# Side-chain replacements in a minibinder against UreE

The target was the urease accessory protein UreE from Rhodobacterales, possibly a single domain of it. Its binding site comprised one face of a helix and the neighbouring strands and loops.

Target sequence: MTGEGPLMLDRILGQVDEEPWAEMLHALDHLGGLETVAIPEAEAGRKRIRLTTDRGRDCAIALPRAQKLTDGAVLYCRDGMAIVARIGGGARLRLVPHSLGDALRLGHWCGNLHWKVVFGEGWMDVILDGPEARYRDRLRDLATLARFDIG

Starting binder, 73 residues: SLGIMEKAVEKLKEFVAEGADTETLLILTEFFKAALKKILRETKEHPKEIKDLIRQLEEIIEILKKRRARENQ

In silico complex, binder last:
């Protein structure tokens, strides 16, 4: 049984931010029954994703074609444990530009480097698809062209 | 933490009375029951109160199973 492979997560049961899930899983988190699986945004569209939960549980996500993996999806809820997906919870570097001009230059050069980014109000997150040191080295070069903090 | 468990069972009863999705409530009620049984085995704190909460959850499961049966007719 336990040596046969990962825990299979083959359907979405609900959303963590919708009732009754929100209230009940909040309580269960306090009781230690909630695990999360962080899914890099670049991997969220794959047909099959093999990941480890924040508690070390080996899992494989393989949803029916009609279902799309979403942030906050409840993937498992039995045997005293629940698993929730967090998309974009993988490694990221948050860049906080000092000005609009800095943001424009930073966005341009990140695009030039073909980096995957998520934009927010006053910040951008670089999705890491490799060693963090590689990205930080490039960001050091970019710091000569734009002012920003790495948060 | 006993207060958190008690409030959670109270909220679950409210969701049942409000007519939340039967299958979702069954999943959550069975899950919460299993979680409480694990706590009862591991901590030994408040065993009588936790057993009572488990009994309440078992009653809710029976209500929901009967409701599901009617919905599937």
């Amino acid at each position: 049984m336990t040596g046969e492979g990962p825990l299979m997560l083959d359907r979405i049961l609900g959303q963590v931010d919708e009732e009754p899930w929100a209230e009940m899983l909040h309580a269960l988190d306090h009781l230690g029954g909630l695990e999360t699986v962080a899914i890099p945004e670049a991997e969220a569209g794959r047909k099959r994703i093999r990941l480890t939960t924040d508690r070390g549980r080996d899992c494989a996500i393989a949803l029916p074609r009609a279902q799309k993996l979403t942030d906050g999806a409840v993937l498992y809820c039995r045997d005293g444990m629940a698993i929730v997906a967090r998309i974009g919870g993988g490694a990221r570097l948050r860049l906080v530009p000092h000005s609009l001009g800095d943001a424009l230059r930073l966005g341009h050069w990140c695009g030039n480097l073909h980096w995957k980014v998520v934009f927010g109000e006053g910040w951008m997150d670089v999705i890491l698809d490799g060693p963090e040191a590689r990205y930080r080295d490039r960001l050091r070069d970019l710091a000569t062209l734009a002012r920003f903090d790495i948060g | 933490s006993l207060g958190i468990m008690e409030k959670a069972v109270e909220k679950l009863k409210e969701f049942v009375a409000e007519g939340a999705d039967t299958e979702t409530l069954l999943i959550l009620t069975e899950f919460f029951k299993a979680a409480l049984k694990k706590i009862l085995r591991e901590t030994k704190e408040h065993p009588k109160e936790i057993k009572d909460l488990i009994r309440q959850l078992e009653e809710i499961i029976e209500i929901l199973k009967k409701r599901r049966a009617r919905e599937n007719q």

The binder met the site with its first two helices. Nothing was tested in the laboratory, so all structures and binding effects here are a model's predictions. Each mutant was made from the best design so far and compared with it.

## L28K and L36V

In binder helix 2, Leu28 lay against target Pro20, Trp21 and Met24, while Leu36 had no lasting target contact. Together, the replacements were predicted to weaken binding severely, and they were dropped. The mutant could not be placed reliably on the target. Burying a charged lysine in a nonpolar patch was a plausible cause, though the valine may have contributed.

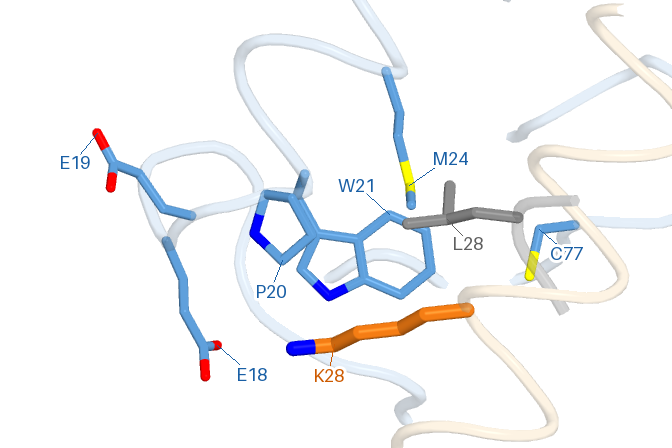
L28K near target Pro20, Trp21, Met24 and Cys77, with the old side chain gray, the new one orange and target residues blue. These views use one predicted model apiece and draw its polar contacts as dashes; the text counts only contacts that most of the models share.

## L36H

Binder Leu36, which made no consistent contact with the target, became histidine. This was predicted to strengthen binding greatly, and the mutant became the best design so far. His36 formed no steady contact either, so the contacts did not explain the gain.

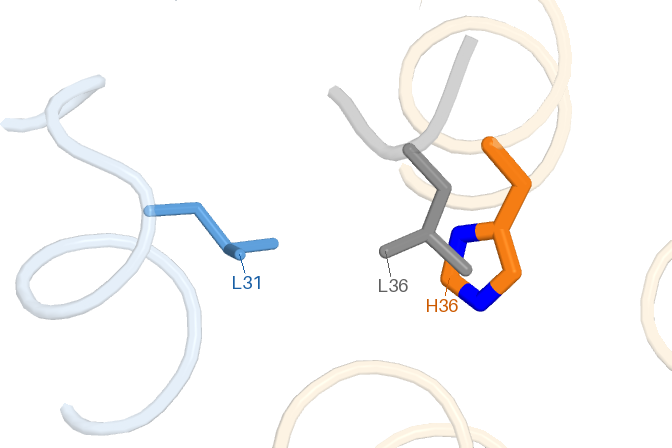
L36H with target Leu31.

## E14Q

Glu14, in binder helix 1 and without a regular partner on the target, became its neutral amide counterpart. Predicted binding hardly moved, and glutamate stayed. Gln14 also remained out of contact, which probably made the charge unimportant.

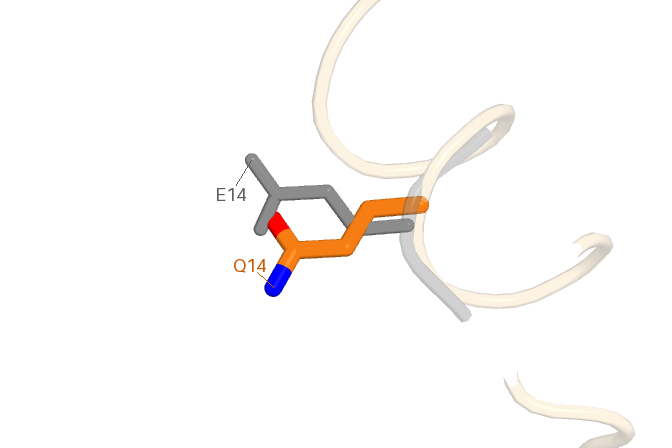
E14Q, with no target residue near enough to be drawn.

## K7Y

Lys7 of binder helix 1 had no persistent target contact. Tyrosine in its place was predicted to strengthen binding and was carried forward. Tyr7 hydrogen-bonded to target Glu23 and rested against both that residue and Ala27. Its ring likely covered more of the target helix while its hydroxyl supplied a polar partner.

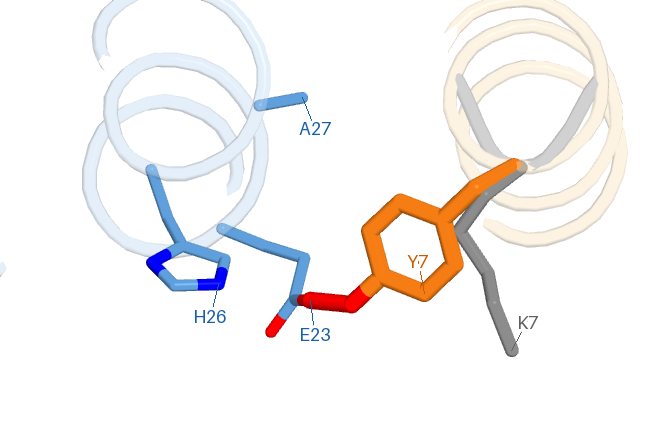
K7Y beside target Glu23, His26 and Ala27.

## L25M

Leu25 in binder helix 2 touched target Pro20. Methionine left predicted binding about the same and was not kept. It met the same proline and nothing more, suggesting that either nonpolar chain sufficed.

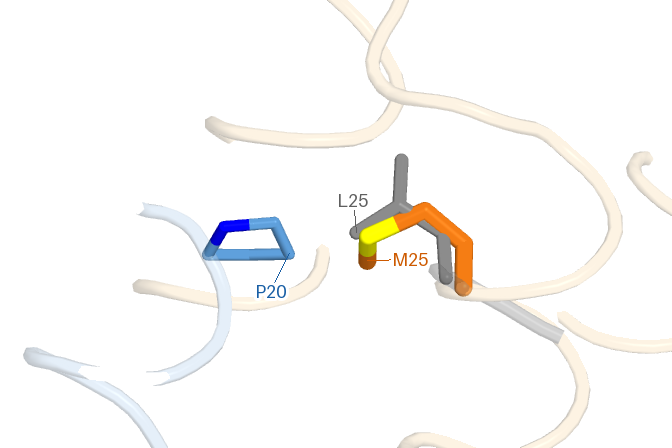
L25M next to target Pro20.

## L28F

Binder Leu28, seated on target Pro20, Trp21 and Met24, was enlarged to phenylalanine. The replacement was predicted to weaken binding sharply, so leucine remained. The ring kept target Trp21 and Met24 and reached Leu25 and Cys77, but lost Pro20, while binder Lys11 picked up target Met24. Since phenylalanine is also hydrophobic, the likely problem was shape: a broad, rigid ring in a space suited to leucine.

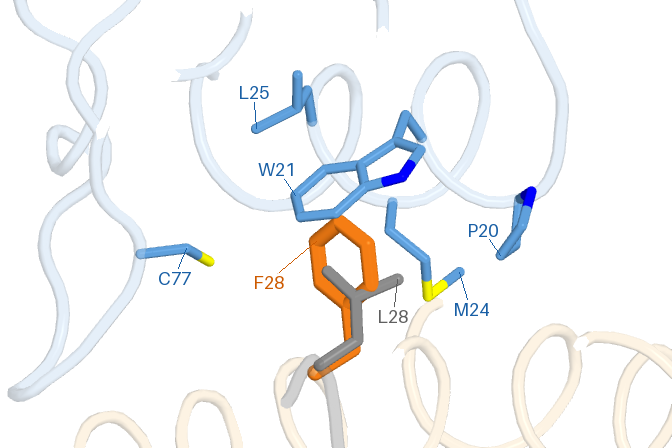
L28F among target Pro20, Trp21, Met24, Leu25 and Cys77.

## K11E and F31T

In binder helix 1, Lys11 touched target Glu23. In helix 2, Phe31 covered target Leu28, Cys77, Arg78, Gly80 and Met81. The two replacements together were predicted to strengthen binding, and both entered the best design so far.

Thr31 gave up target Leu28, kept the other partners and hydrogen-bonded to the backbone of Cys77 and Arg78. Glu11 touched target Glu23 and Met24, bringing two negative charges close together. Binder Met5, Ala34 and Ala35 gained contact with target Leu31, Asp79 and Gly80, respectively. The small, polar threonine may have let helix 2 settle nearer the target loop, outweighing any repulsion, but neither replacement was tried alone.

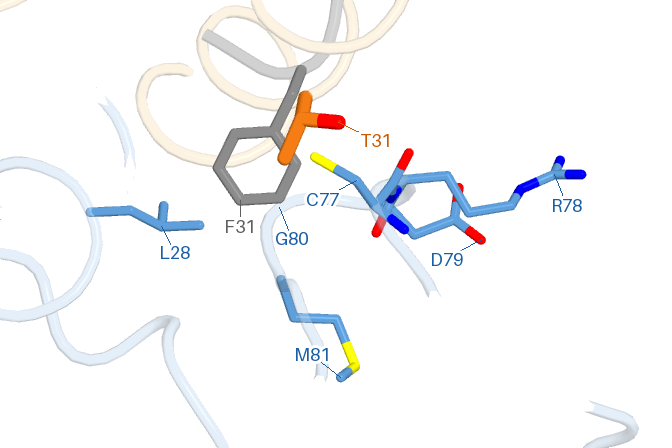
F31T with target Leu28 and the stretch from Cys77 to Met81.

## I4T

Ile4, early in binder helix 1, by now contacted target Ala27, His30 and Leu31. Threonine made little difference to predicted binding and was set aside. It reached only target Leu31, so the other contacts apparently contributed little.

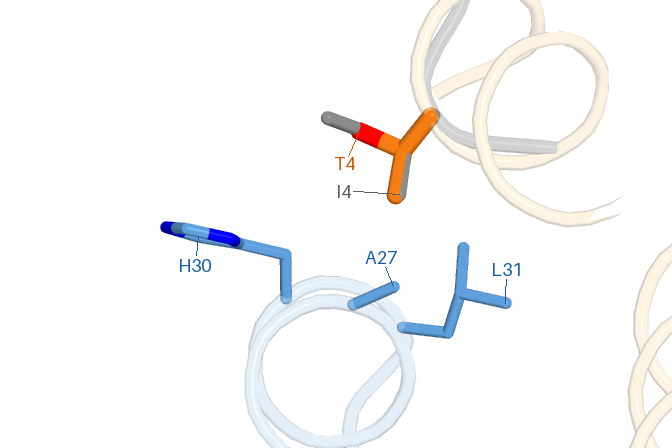
I4T near target Ala27, His30 and Leu31.

## E11K and F15Y

Binder Glu11 lay against target Glu23 and Met24, and Phe15, a helical turn away, spanned target Glu19, Pro20, Glu23 and Met24. The double mutant was predicted to bind about as well as the best design so far and was not adopted.

Tyr15 preserved the ring's contacts and added a hydrogen bond to target Glu19. Lys11 removed the like-charge pairing but lost target Met24, and binder Tyr7 lost target Ala27. These gains and losses may have cancelled, or each may have been small.

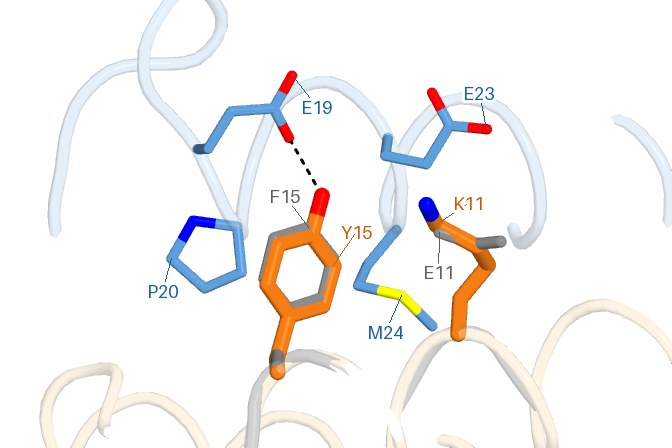
F15Y and E11K with target Glu19, Pro20, Glu23 and Met24.

## L28K and A35V

In binder helix 2, Leu28 contacted target Pro20, Trp21 and Met24, and Ala35 sat against target Gly80. This pair was predicted to weaken binding greatly and was discarded. No dependable bound arrangement emerged. Valine might have crowded the target loop, but the shared result of every mutant lacking binder Leu28 pointed toward the loss of that leucine.

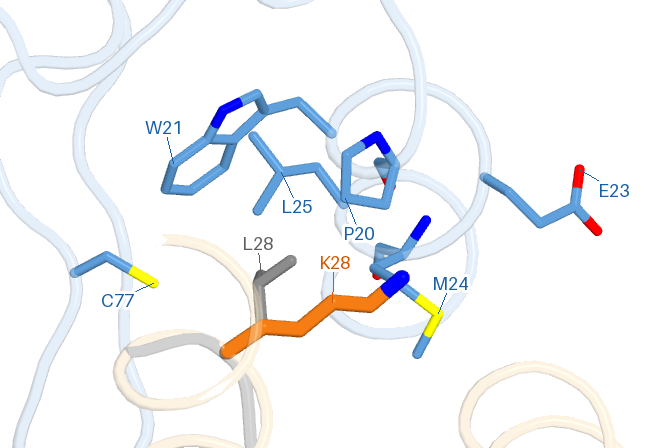
L28K, laid onto the earlier design's pose, near target Pro20, Trp21, Met24 and Cys77.

## L12M and I27F

Leu12 in binder helix 1 touched target Met24, and Ile27 in helix 2 touched target Cys77. With both replaced, predicted binding was essentially unchanged, and neither replacement was retained. The original contacts survived, Phe27 added target Leu13, and binder Ala20 and Thr31 reached target Pro20 and Leu28, respectively. The extra contacts may have been too peripheral to matter.

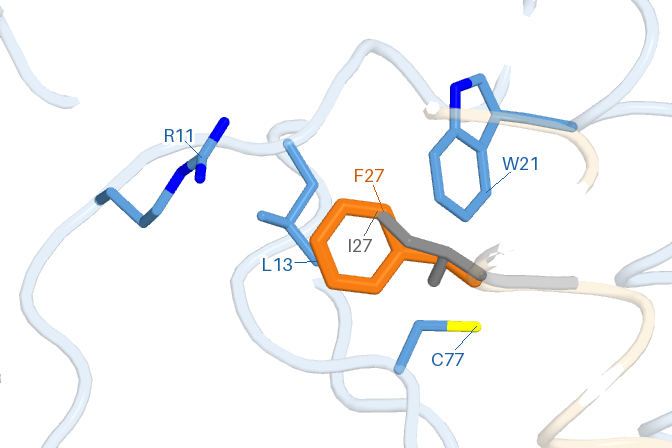
I27F among target Arg11, Leu13, Trp21 and Cys77.

## I4T and T24V

Binder Ile4 met target Ala27, His30 and Leu31, while Thr24 in helix 2 met target Pro20 and Trp21. The replacements had no clear effect on predicted binding and were left behind. Thr4 again touched only target Leu31. Val24 kept both partners, probably because valine closely matches threonine in shape.

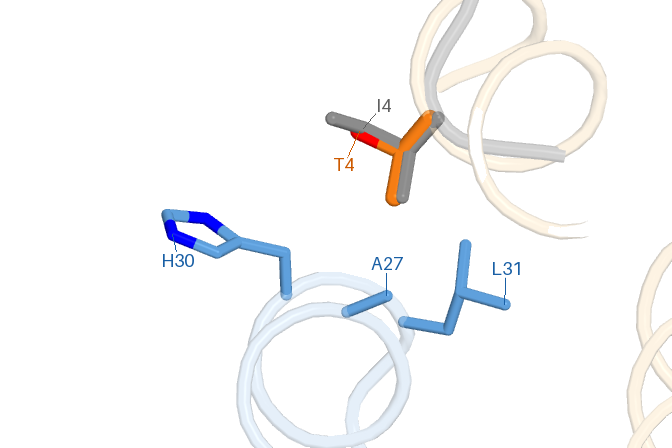
I4T alongside target Ala27, His30 and Leu31.

## M5L

Met5 of binder helix 1 leaned on target Leu31. Leucine was predicted neither to strengthen nor to weaken binding appreciably, so methionine stayed. Leu5 held the same contact, apparently an adequate nonpolar substitute, although binder Ala35 lost touch with target Gly80.

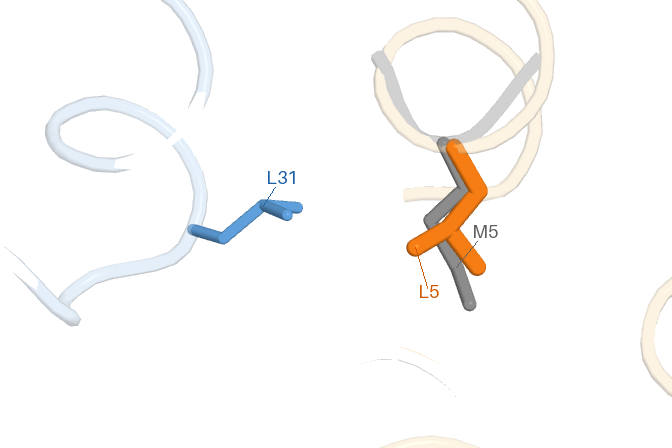
M5L beside target Leu31.

## E11I

Binder Glu11, adjoining target Met24 and the like-charged Glu23, became isoleucine. Modelled binding held level, and the replacement was not taken up. Ile11 kept both contacts without the charge, suggesting that any repulsion had cost little.

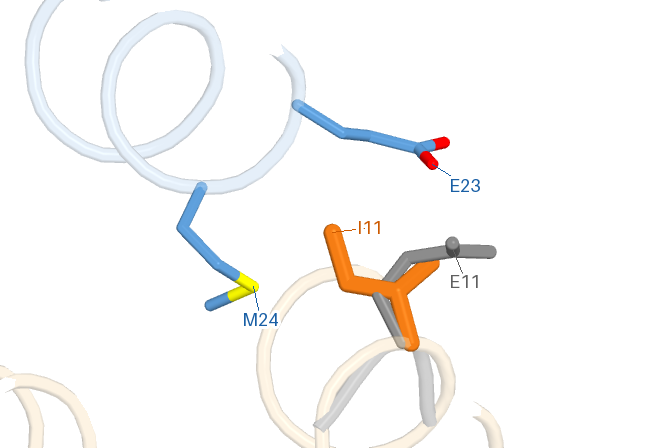
E11I with target Glu23 and Met24.

## I27V

Binder Ile27, in contact with target Cys77, was shortened by one carbon. The mutant was predicted to bind much as before, and isoleucine remained. Valine still reached the cysteine, so the extra carbon seemed dispensable.

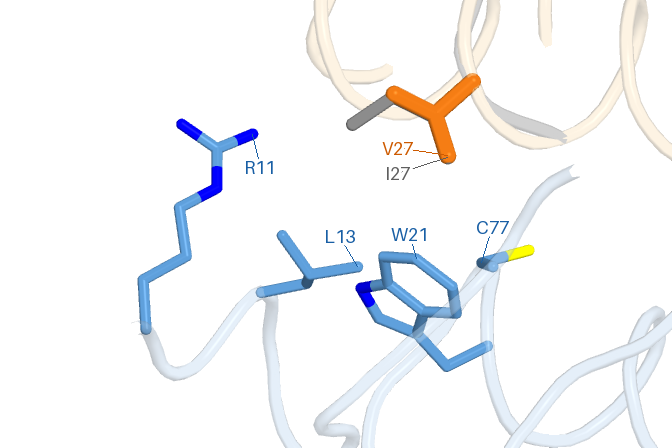
I27V near target Arg11, Leu13, Trp21 and Cys77.

## I4M and I27M

Binder Ile4 touched target Ala27, His30 and Leu31, and binder Ile27 touched target Cys77. Methionine at both positions left predicted binding similar and was not carried forward. Met4 kept its partners, while Met27 exchanged target Cys77 for Leu13 and Trp21. Binder Leu28 gained target Cys77, and binder Thr31 gained target Leu28. The packing appeared to rearrange without net benefit.

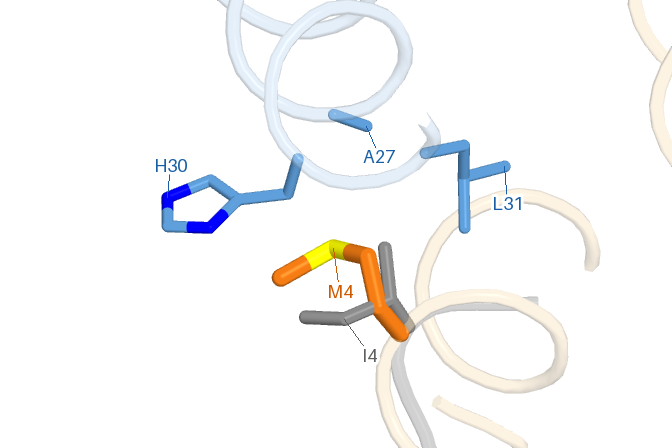
I4M with target Ala27, His30 and Leu31.

## The final design

The best design overall was the mutant produced by K11E and F31T, which also carried L36H and K7Y. It was predicted to bind far more strongly than the start, and its interface was modelled with confidence.

Final sequence: SLGIMEYAVEELKEFVAEGADTETLLILTETFKAAHKKILRETKEHPKEIKDLIRQLEEIIEILKKRRARENQ

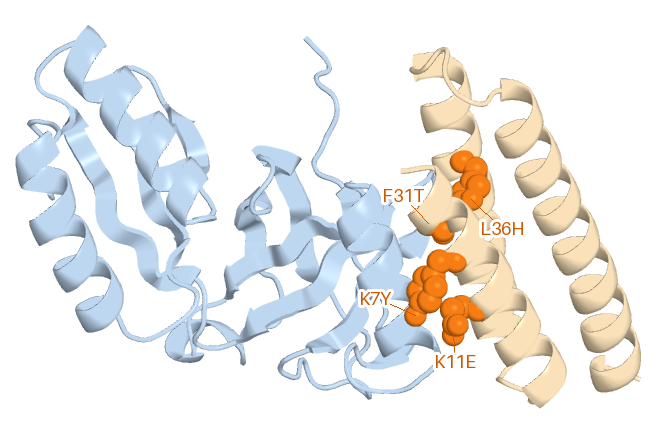
The whole final complex, with the target pale blue, the binder pale orange and the side chains that differ from the start as orange spheres.

## What this target wants from a binder

The predictions favored a nonpolar core over target Pro20, Trp21 and Met24, with leucine at binder position 28 and binder Leu12, Phe15, Thr24, Leu25 and Phe32 around it. Bulk or charge at position 28 looked like the main thing to avoid: phenylalanine alone, and lysine in both of its pairings, were predicted to weaken binding greatly.

Beside that core, the predictions favored side chains that both packed and hydrogen-bonded. These were binder Tyr7 against target Glu23 and Ala27, and the small Thr31 against the backbone of target Cys77 and Arg78, although the threonine's benefit was seen only together with K11E. They also strongly preferred histidine to leucine at binder position 36, for reasons the contacts did not reveal.

Nonpolar binder Ile4, Met5, Phe32 and Ile39 covered target Leu31. Binder positions 4, 11 and 27 each accepted several different side chains, and neither added contacts at position 27 nor removal of the negative charge at position 11 was enough to strengthen predicted binding.